# Nanobody substitutions against a lichenan-specific enzyme IIA

A phenylalanine sits among the acidic residues of a helix near the start of the target, the lichenan-specific phosphotransferase enzyme IIA component from Bacillota. The binder is a nanobody. All structures and outcomes here are computed, with each change judged from a predicted interface and nothing measured.

Target sequence: MNESSYDIAFELIANAGDSKSESLMAIEAAREFNFEEANSHLEIATEKLSEAHKIQSSLIQNEARGNKVDVNIILVHAQDHLSGAILMKDQADEFIKLYEIINKLIKGEV

Starting nanobody: QVQLVESGGGLVQAGGSLRLSCAASGSTRGVYRRGWYRQAPGKQRELVAAIYTEGFIIYADSVKGRFTLSRDNAKNTVYLQMNSLKPEDTAVYYCNVKSSLGYWGQGTQVTVSS

Predicted complex (target, then binder):
């Protein structure tokens, strides 16, 4: 039974999914000009990405030591989730900035 | 953060059936795996069956074809249907949930008499 191989891939998927969900909630909060809430969600998204990156770094370090993990389709799928979560978090950063500008324009401050 | 409530254990004759339930409450964020382990006296705790969030299920070889793991996402509950029980299935059965942390139930005794 290859339990640890499945655990690694699904843990990556779970953390990436949590980060993506938090990034989307950050954008939603920023759309309503709730910037404290938006930044709180973005912090959680960043934390979940950091957890996923630690898992990924451990795999890379082990491979460099000669302890290769067999690549399977579930692990490849996990990389897609990680990539999407990174992109979504970067987009959430930009949307917060954009809504901050929009809010200032509405209030006549620019 | 996750609380686990197990039920369904007990005494049963060889060849009989039991159904274990494990209800989870609290935050399920980041949970990627739910399942059952068992520990017989003097033996190491061993995996019985686990289900991953995307529906992929694994079974220990000793239970394949006899045990079936299922879930009800609405009730946040997993079930272990144990058929054709044998005396060697006698153990304390533990519900387990994995996220960044592992969570364990208190255990439920299953005793199979010959």
């Amino acid at each position: 039974m290859n339990e640890s191989s499945y655990d690694i891939a699904f843990e990556l998927i779970a953390n990436a999914g949590d980060s993506k969900s938090e990034s989307l909630m950050a954008i939603e909060a920023a759309r309503e000009f709730n910037f404290e809430e938006a930044n709180s969600h973005l912090e959680i998204a960043t934390e979940k990405l950091s957890e996923a990156h630690k898992i990924q770094s451990s795999l890379i370090q082990n491979e460099a030591r000669g302890n290769k993990v067999d690549v399977n389709i579930i692990l490849v799928h996990a990389q897609d989730h990680l990539s999407g979560a990174i992109l979504m978090k970067d987009q959430a950063d930009e949307f917060i900035k954009l809504y901050e500008i929009i809010n200032k324009l509405i209030k006549g401050e620019v | 953060q996750v609380q686990l409530v197990e039920s369904g254990g007990g005494l049963v004759q060889a060849g009989g059936s039991l159904r274990l339930s494990c209800a989870a409450s609290g935050s399920t964020r980041g949970v990627y795996r739910r399942g059952w382990y068992r520990q017989a006296p003097g033996k190491q705790r061993e995996l019985v069956a686990a289900i991953y969030t995307e529906g992929f299920i694994i079974y220990a070889d000793s239970v394949k074809g006899r045990f079936t793991l299922s879930r009800d996402n609405a009730k946040n509950t997993v079930y272990l249907q144990m058929n054709s029980l044998k005396p060697e299935d006698t153990a304390v059965y533990y519900c387990n949930v994995k996220s960044s942390l592992g969570y364990w139930g208190q255990g439920t005794q299953v005793t199979v008499s010959s």

Numbering runs sequentially along each chain and follows no antibody scheme. Each mutant is compared with the parent, the best design so far.

## 1. Arg29Lys, Gly30Arg, Phe56Tyr

Mutant Arg29Lys, Gly30Arg, Phe56Tyr is flagged down for predicted affinity. In the parent's CDR1, Arg29 forms a salt bridge with target Glu22 and lies against Lys48, while the Gly30 backbone hydrogen-bonds to target Asp18. CDR2 Phe56 rests on target Tyr6 and Phe10. The mutant has no reliable pose, so the cause is unclear. The parent stays.

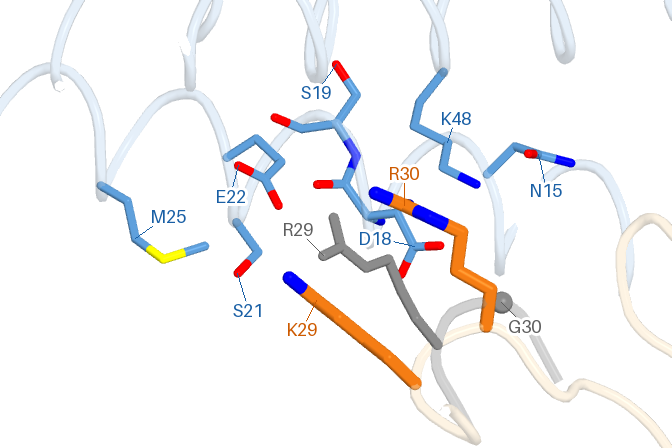
Gly30Arg and Arg29Lys, laid onto the earlier pose near target Asp18, Glu22 and Lys48, with old side chains gray, new ones orange and target residues blue. Here and below, any dashes link polar atoms that lie close in one sampled model; some don't hold up in repeat predictions, and the text doesn't count them.

## 2. Arg33Lys

It would seem that Arg33Lys leaves predicted affinity higher. CDR1 Lys33 keeps arginine's salt bridges to target Glu3 and Asp7 and its packing on Glu3, and now also packs against Asp7. The smaller charged tip may fit this acidic pair more closely. Elsewhere, binder Phe56 gains target Ile74, while the Gly30 bond to Asp18 and binder Glu54's contact with Phe10 disappear. This mutant becomes the parent.

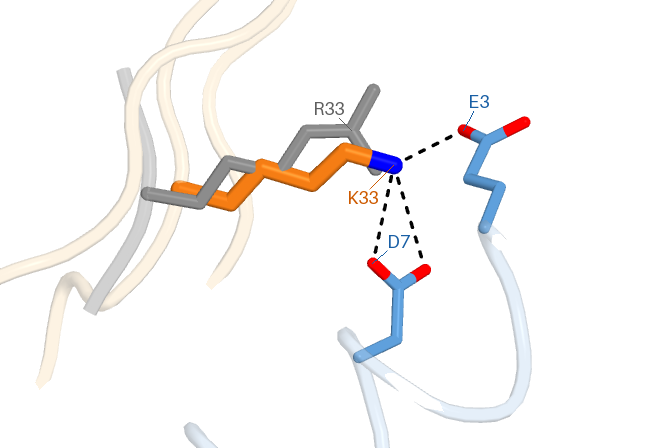
Arg33Lys beside target Glu3 and Asp7.

## 3. Phe56Leu

Carrying Phe56Leu, the binder is predicted to roughly match the parent. Leucine still covers target Tyr6 and Phe10 but no longer reaches Ile74, and binder Glu54 regains Phe10. A nonpolar side chain without a ring appears sufficient here. Phe56 is kept.

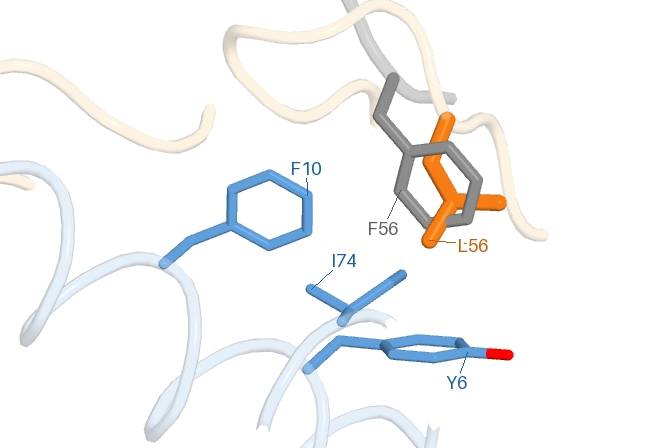
Phe56Leu with target Tyr6, Phe10 and Ile74.

## 4. Tyr52Trp

Tyr52Trp seems to hurt predicted binding badly. CDR2 Tyr52 nestles against target Tyr6, Asp7 and Phe10, hydrogen-bonding to Asp7 and the Glu3 backbone. With tryptophan, no dependable pose emerges. It is bulkier and lacks the hydroxyl, so it probably cannot reproduce that fit. Tyr52 stays.

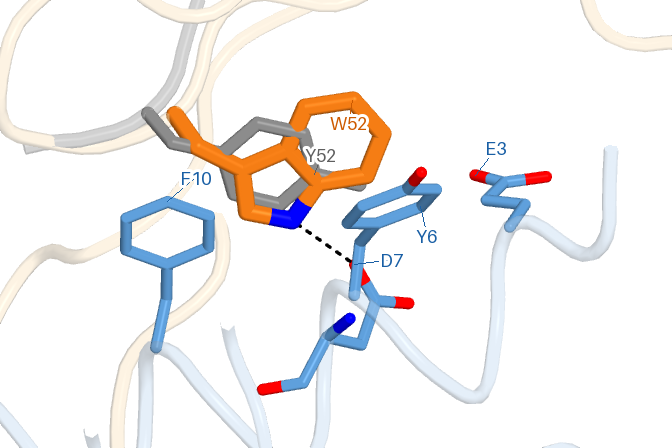
Tyr52Trp among target Glu3, Tyr6, Asp7 and Phe10.

## 5. Tyr32Gly

For Tyr32Gly, the predicted affinity flag is sharply down. The CDR1 tyrosine lies across target Asp7, Phe10 and Glu11, and the glycine mutant cannot be placed with confidence. Removing the ring likely uncovers this stretch of helix and may loosen the loop. The parent is retained.

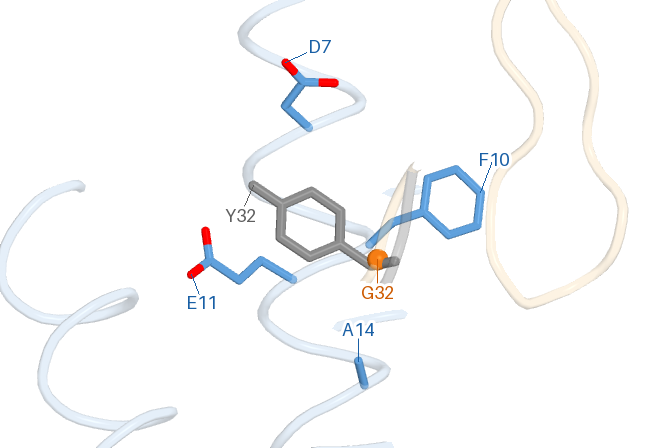
Tyr32Gly facing target Asp7, Phe10, Glu11 and Ala14.

## 6. Tyr32Ile, Ile58Arg, Tyr59Val

Together, Tyr32Ile, Ile58Arg and Tyr59Val appear to leave predicted affinity far lower. Tyr32 gives up its flat ring for a branched chain. In CDR2, Ile58, which leans on target Glu3 and Tyr6, becomes charged, and Tyr59, which only grazes Met1, shrinks. The resulting pose is uncertain. Either of the first two substitutions could disrupt packing, but neither is isolated, and all three are dropped.

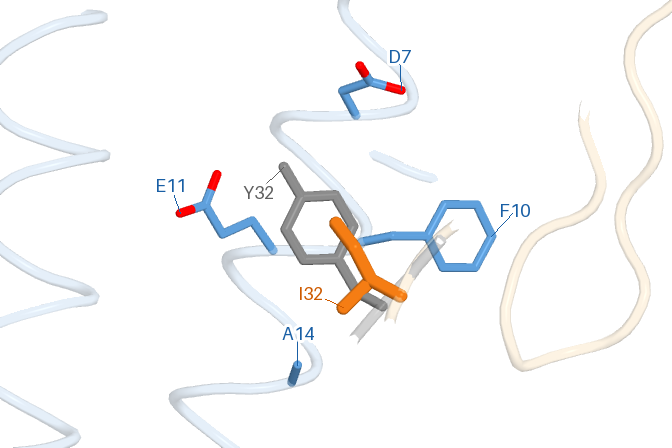
Tyr32Ile with target Asp7, Phe10, Glu11 and Ala14.

## 7. Tyr32Glu

With Tyr32Glu, the binder falls far short of the parent in predicted binding, and no reliable pose is found. A carboxylate near target Asp7 and Glu11 should be repelled. Glycine also fares poorly, however, so the shared problem is probably loss of the broad aromatic surface against Phe10. Tyr32 remains.

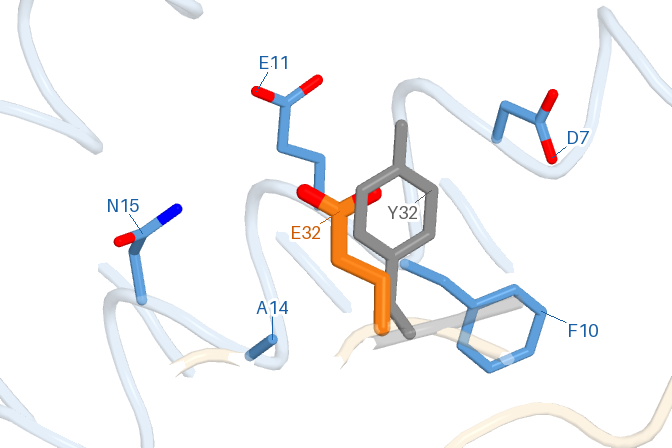
Tyr32Glu near target Asp7, Phe10, Glu11, Ala14 and Asn15.

## 8. Thr53Leu

Thr53Leu seems to help predicted binding. The CDR2 threonine only brushes target Phe10, whereas leucine settles against Phe10 and Ala14. Binder Glu54 also comes to rest on target His77. The longer nonpolar side chain plausibly buries hydrophobic surface that threonine leaves open. Leu53 joins Lys33 in the new parent.

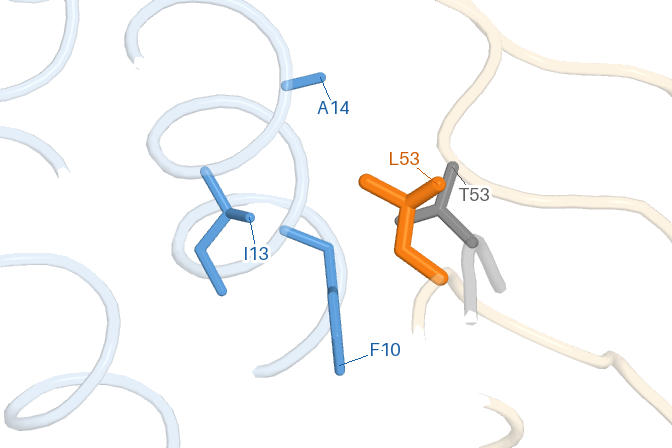
Thr53Leu beside target Phe10, Ile13 and Ala14.

## 9. Tyr52Arg

Tyr52Arg sends the predicted affinity flag steeply down. Arginine could in principle pair with target Asp7, yet the mutant has no trustworthy pose. As with tryptophan, the likely loss is tyrosine's particular geometry, with a ring against Tyr6 and Phe10 and a hydroxyl positioned for Asp7. The parent stands.

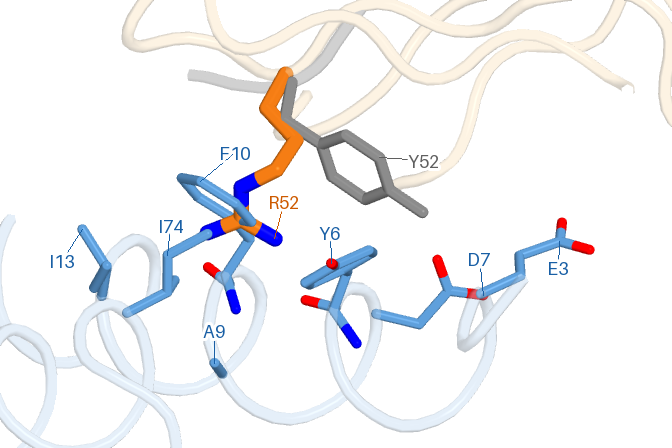
Tyr52Arg, laid onto the earlier pose, among target Glu3, Tyr6, Asp7 and Phe10.

## 10. Tyr59Arg

It would seem that Tyr59Arg leaves predicted affinity about where it was. Both side chains merely skim target Met1, so this CDR2 position probably lies too far out for its chemistry to matter much. Tyr59 is kept.

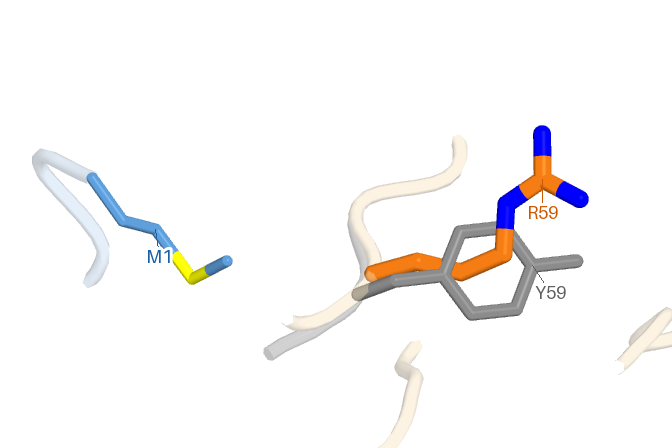
Tyr59Arg near target Met1.

## 11. Ser99Lys

The binder carrying Ser99Lys is about level with the parent in predicted binding. CDR3 Ser99 has only marginal contact with target Glu11, and lysine does no more. An opposite charge in the vicinity apparently adds little when no salt bridge forms. Ser99 stays.

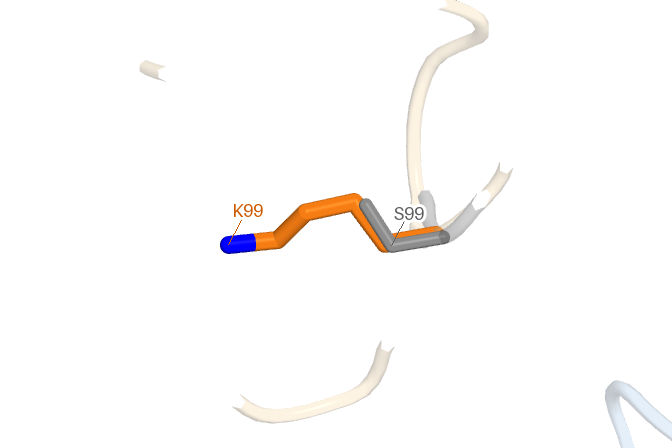
Ser99Lys, with no target residue close enough to be drawn.

## 12. Thr28Ile, Glu54Asp, Gly102Ser

The combination of Thr28Ile, Glu54Asp and Gly102Ser seems to hurt predicted binding greatly. Positions 28 in CDR1 and 102 in CDR3 make no lasting target contact before or after. CDR2 Glu54 packs against and hydrogen-bonds to target His77, while the shorter aspartate loses it and just grazes Tyr6. That makes Glu54Asp the likeliest cause, though effects of the others on loop shape cannot be excluded. None is carried forward.

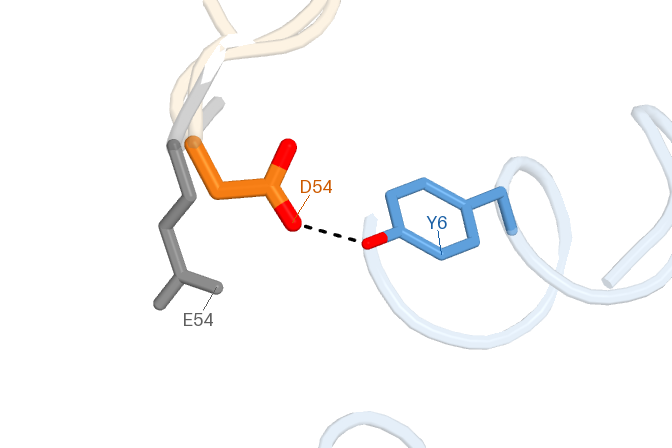
Glu54Asp near target Tyr6, with the old binder laid onto the new pose.

## 13. Lys33Arg

Mutant Lys33Arg is flagged down for predicted affinity. Arginine preserves the salt bridges to target Glu3 and Asp7 but loses lysine's packing against them. This agrees with mutant 2, now with Leu53 present, and suggests that fit matters beyond charge. Lys33 is retained.

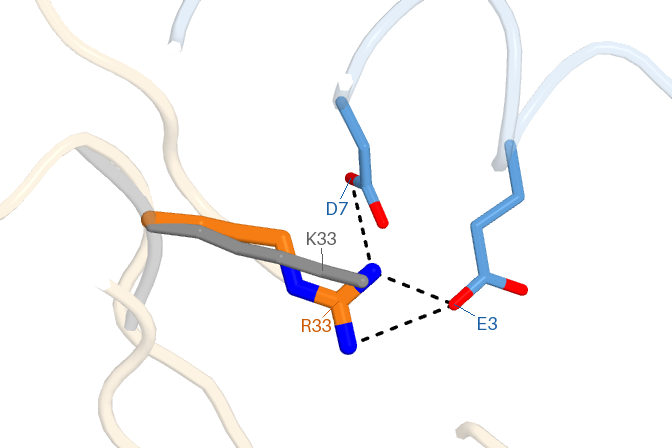
Lys33Arg beside target Glu3 and Asp7.

## 14. Gly30Leu, Lys33Leu, Leu53Glu

Gly30Leu, Lys33Leu and Leu53Glu together appear to leave predicted affinity much lower, with no dependable pose. Gly30, only lightly touching target Ala14 and Asp18, gains bulk. Leu33 cannot form salt bridges with Glu3 and Asp7, and Glu53 brings charge to the position that covers Phe10 and Ala14. The last two are plausible causes, but their effects cannot be separated. The parent stays.

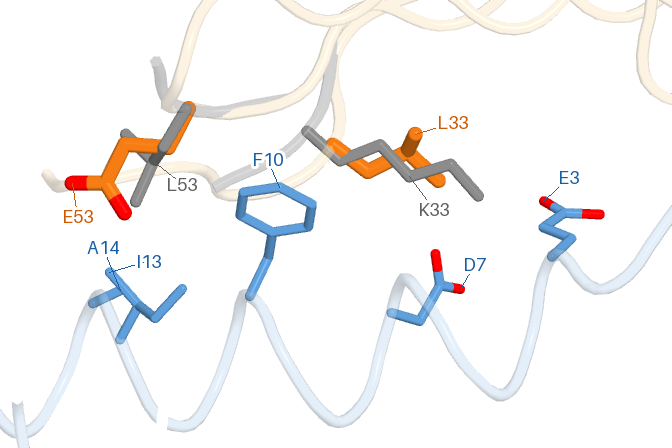
Lys33Leu and Leu53Glu, laid onto the earlier pose, with target Glu3, Asp7, Phe10, Ile13 and Ala14.

## 15. Lys33Leu, Tyr52Asp, Ser99Gly

Carrying Lys33Leu, Tyr52Asp and Ser99Gly, the binder is predicted to trail the parent by a wide margin, and its placement is uncertain. Target Asp7 loses both its lysine partner and its tyrosine hydrogen bond, and would face another carboxylate instead. Ser99, scarcely touching Glu11, probably matters less, though no substitution is isolated. All are discarded.

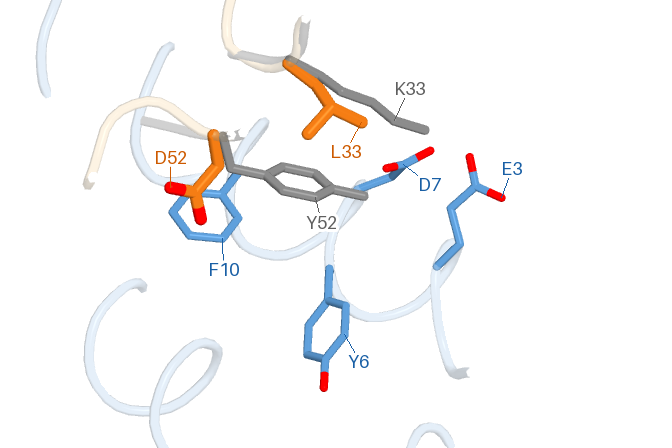
Tyr52Asp and Lys33Leu, laid onto the earlier pose, with target Glu3, Tyr6, Asp7 and Phe10.

## 16. Thr28Ile, Tyr32Trp, Glu54Trp

Thr28Ile, Tyr32Trp and Glu54Trp together seem to help predicted binding. Trp32 keeps tyrosine's contacts with target Asp7, Phe10 and Glu11 and extends to Ala14. Trp54 gives up the hydrogen bond to His77 but lies against Phe10, Ile13 and His77. Position 28 still makes no stable contact, and binder Lys33 loses its packing on Glu3. The large rings probably bury more nonpolar surface, but neither can take the credit alone. All three substitutions are kept.

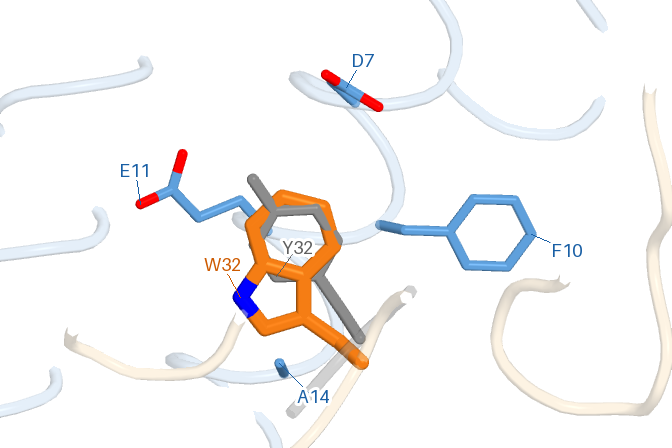
Tyr32Trp against target Asp7, Phe10, Glu11 and Ala14.

## The resulting design

Mutant 16 is the best overall, differing from the start by Thr28Ile, Tyr32Trp, Arg33Lys, Thr53Leu and Glu54Trp. Its predicted binding is far better than the starting design's, and its modelled interface is moderately confident.

Final sequence: QVQLVESGGGLVQAGGSLRLSCAASGSIRGVWKRGWYRQAPGKQRELVAAIYLWGFIIYADSVKGRFTLSRDNAKNTVYLQMNSLKPEDTAVYYCNVKSSLGYWGQGTQVTVSS

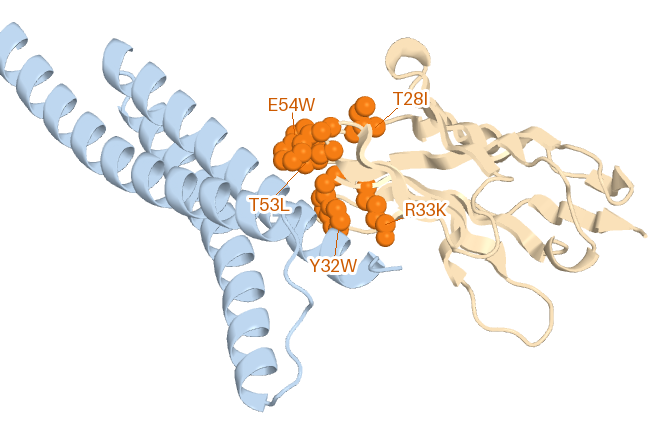
The final complex, with the target pale blue, the binder pale orange and side chains that differ from the start as orange spheres.

## What this target wants

The predictions favor nonpolar cover around target Phe10 and its neighbors Tyr6, Ile13, Ala14 and His77. The binder supplies it with a large aromatic residue at 32, leucine at 53 and phenylalanine or leucine at 56. Tryptophan at 54 extends the cover, though it is tested only in combination. Ile58 and framework Leu47 pack near target Met1 and Glu3.

At the acidic Glu3 and Asp7, the predictions favor lysine over arginine at binder position 33, and tyrosine at 52, which combines packing with a hydrogen bond to Asp7. Framework Tyr37 hydrogen-bonds to Glu3 and CDR3 Lys98 pairs with Asp7, though neither is varied.

The predictions argue against replacing Tyr52 or removing the ring at 32. On weaker evidence from combined substitutions, they also disfavor losing the positive charge at 33, an acid at 53 or aspartate at 54. Added positive charge at the peripheral positions 59 and 99 brings no predicted gain.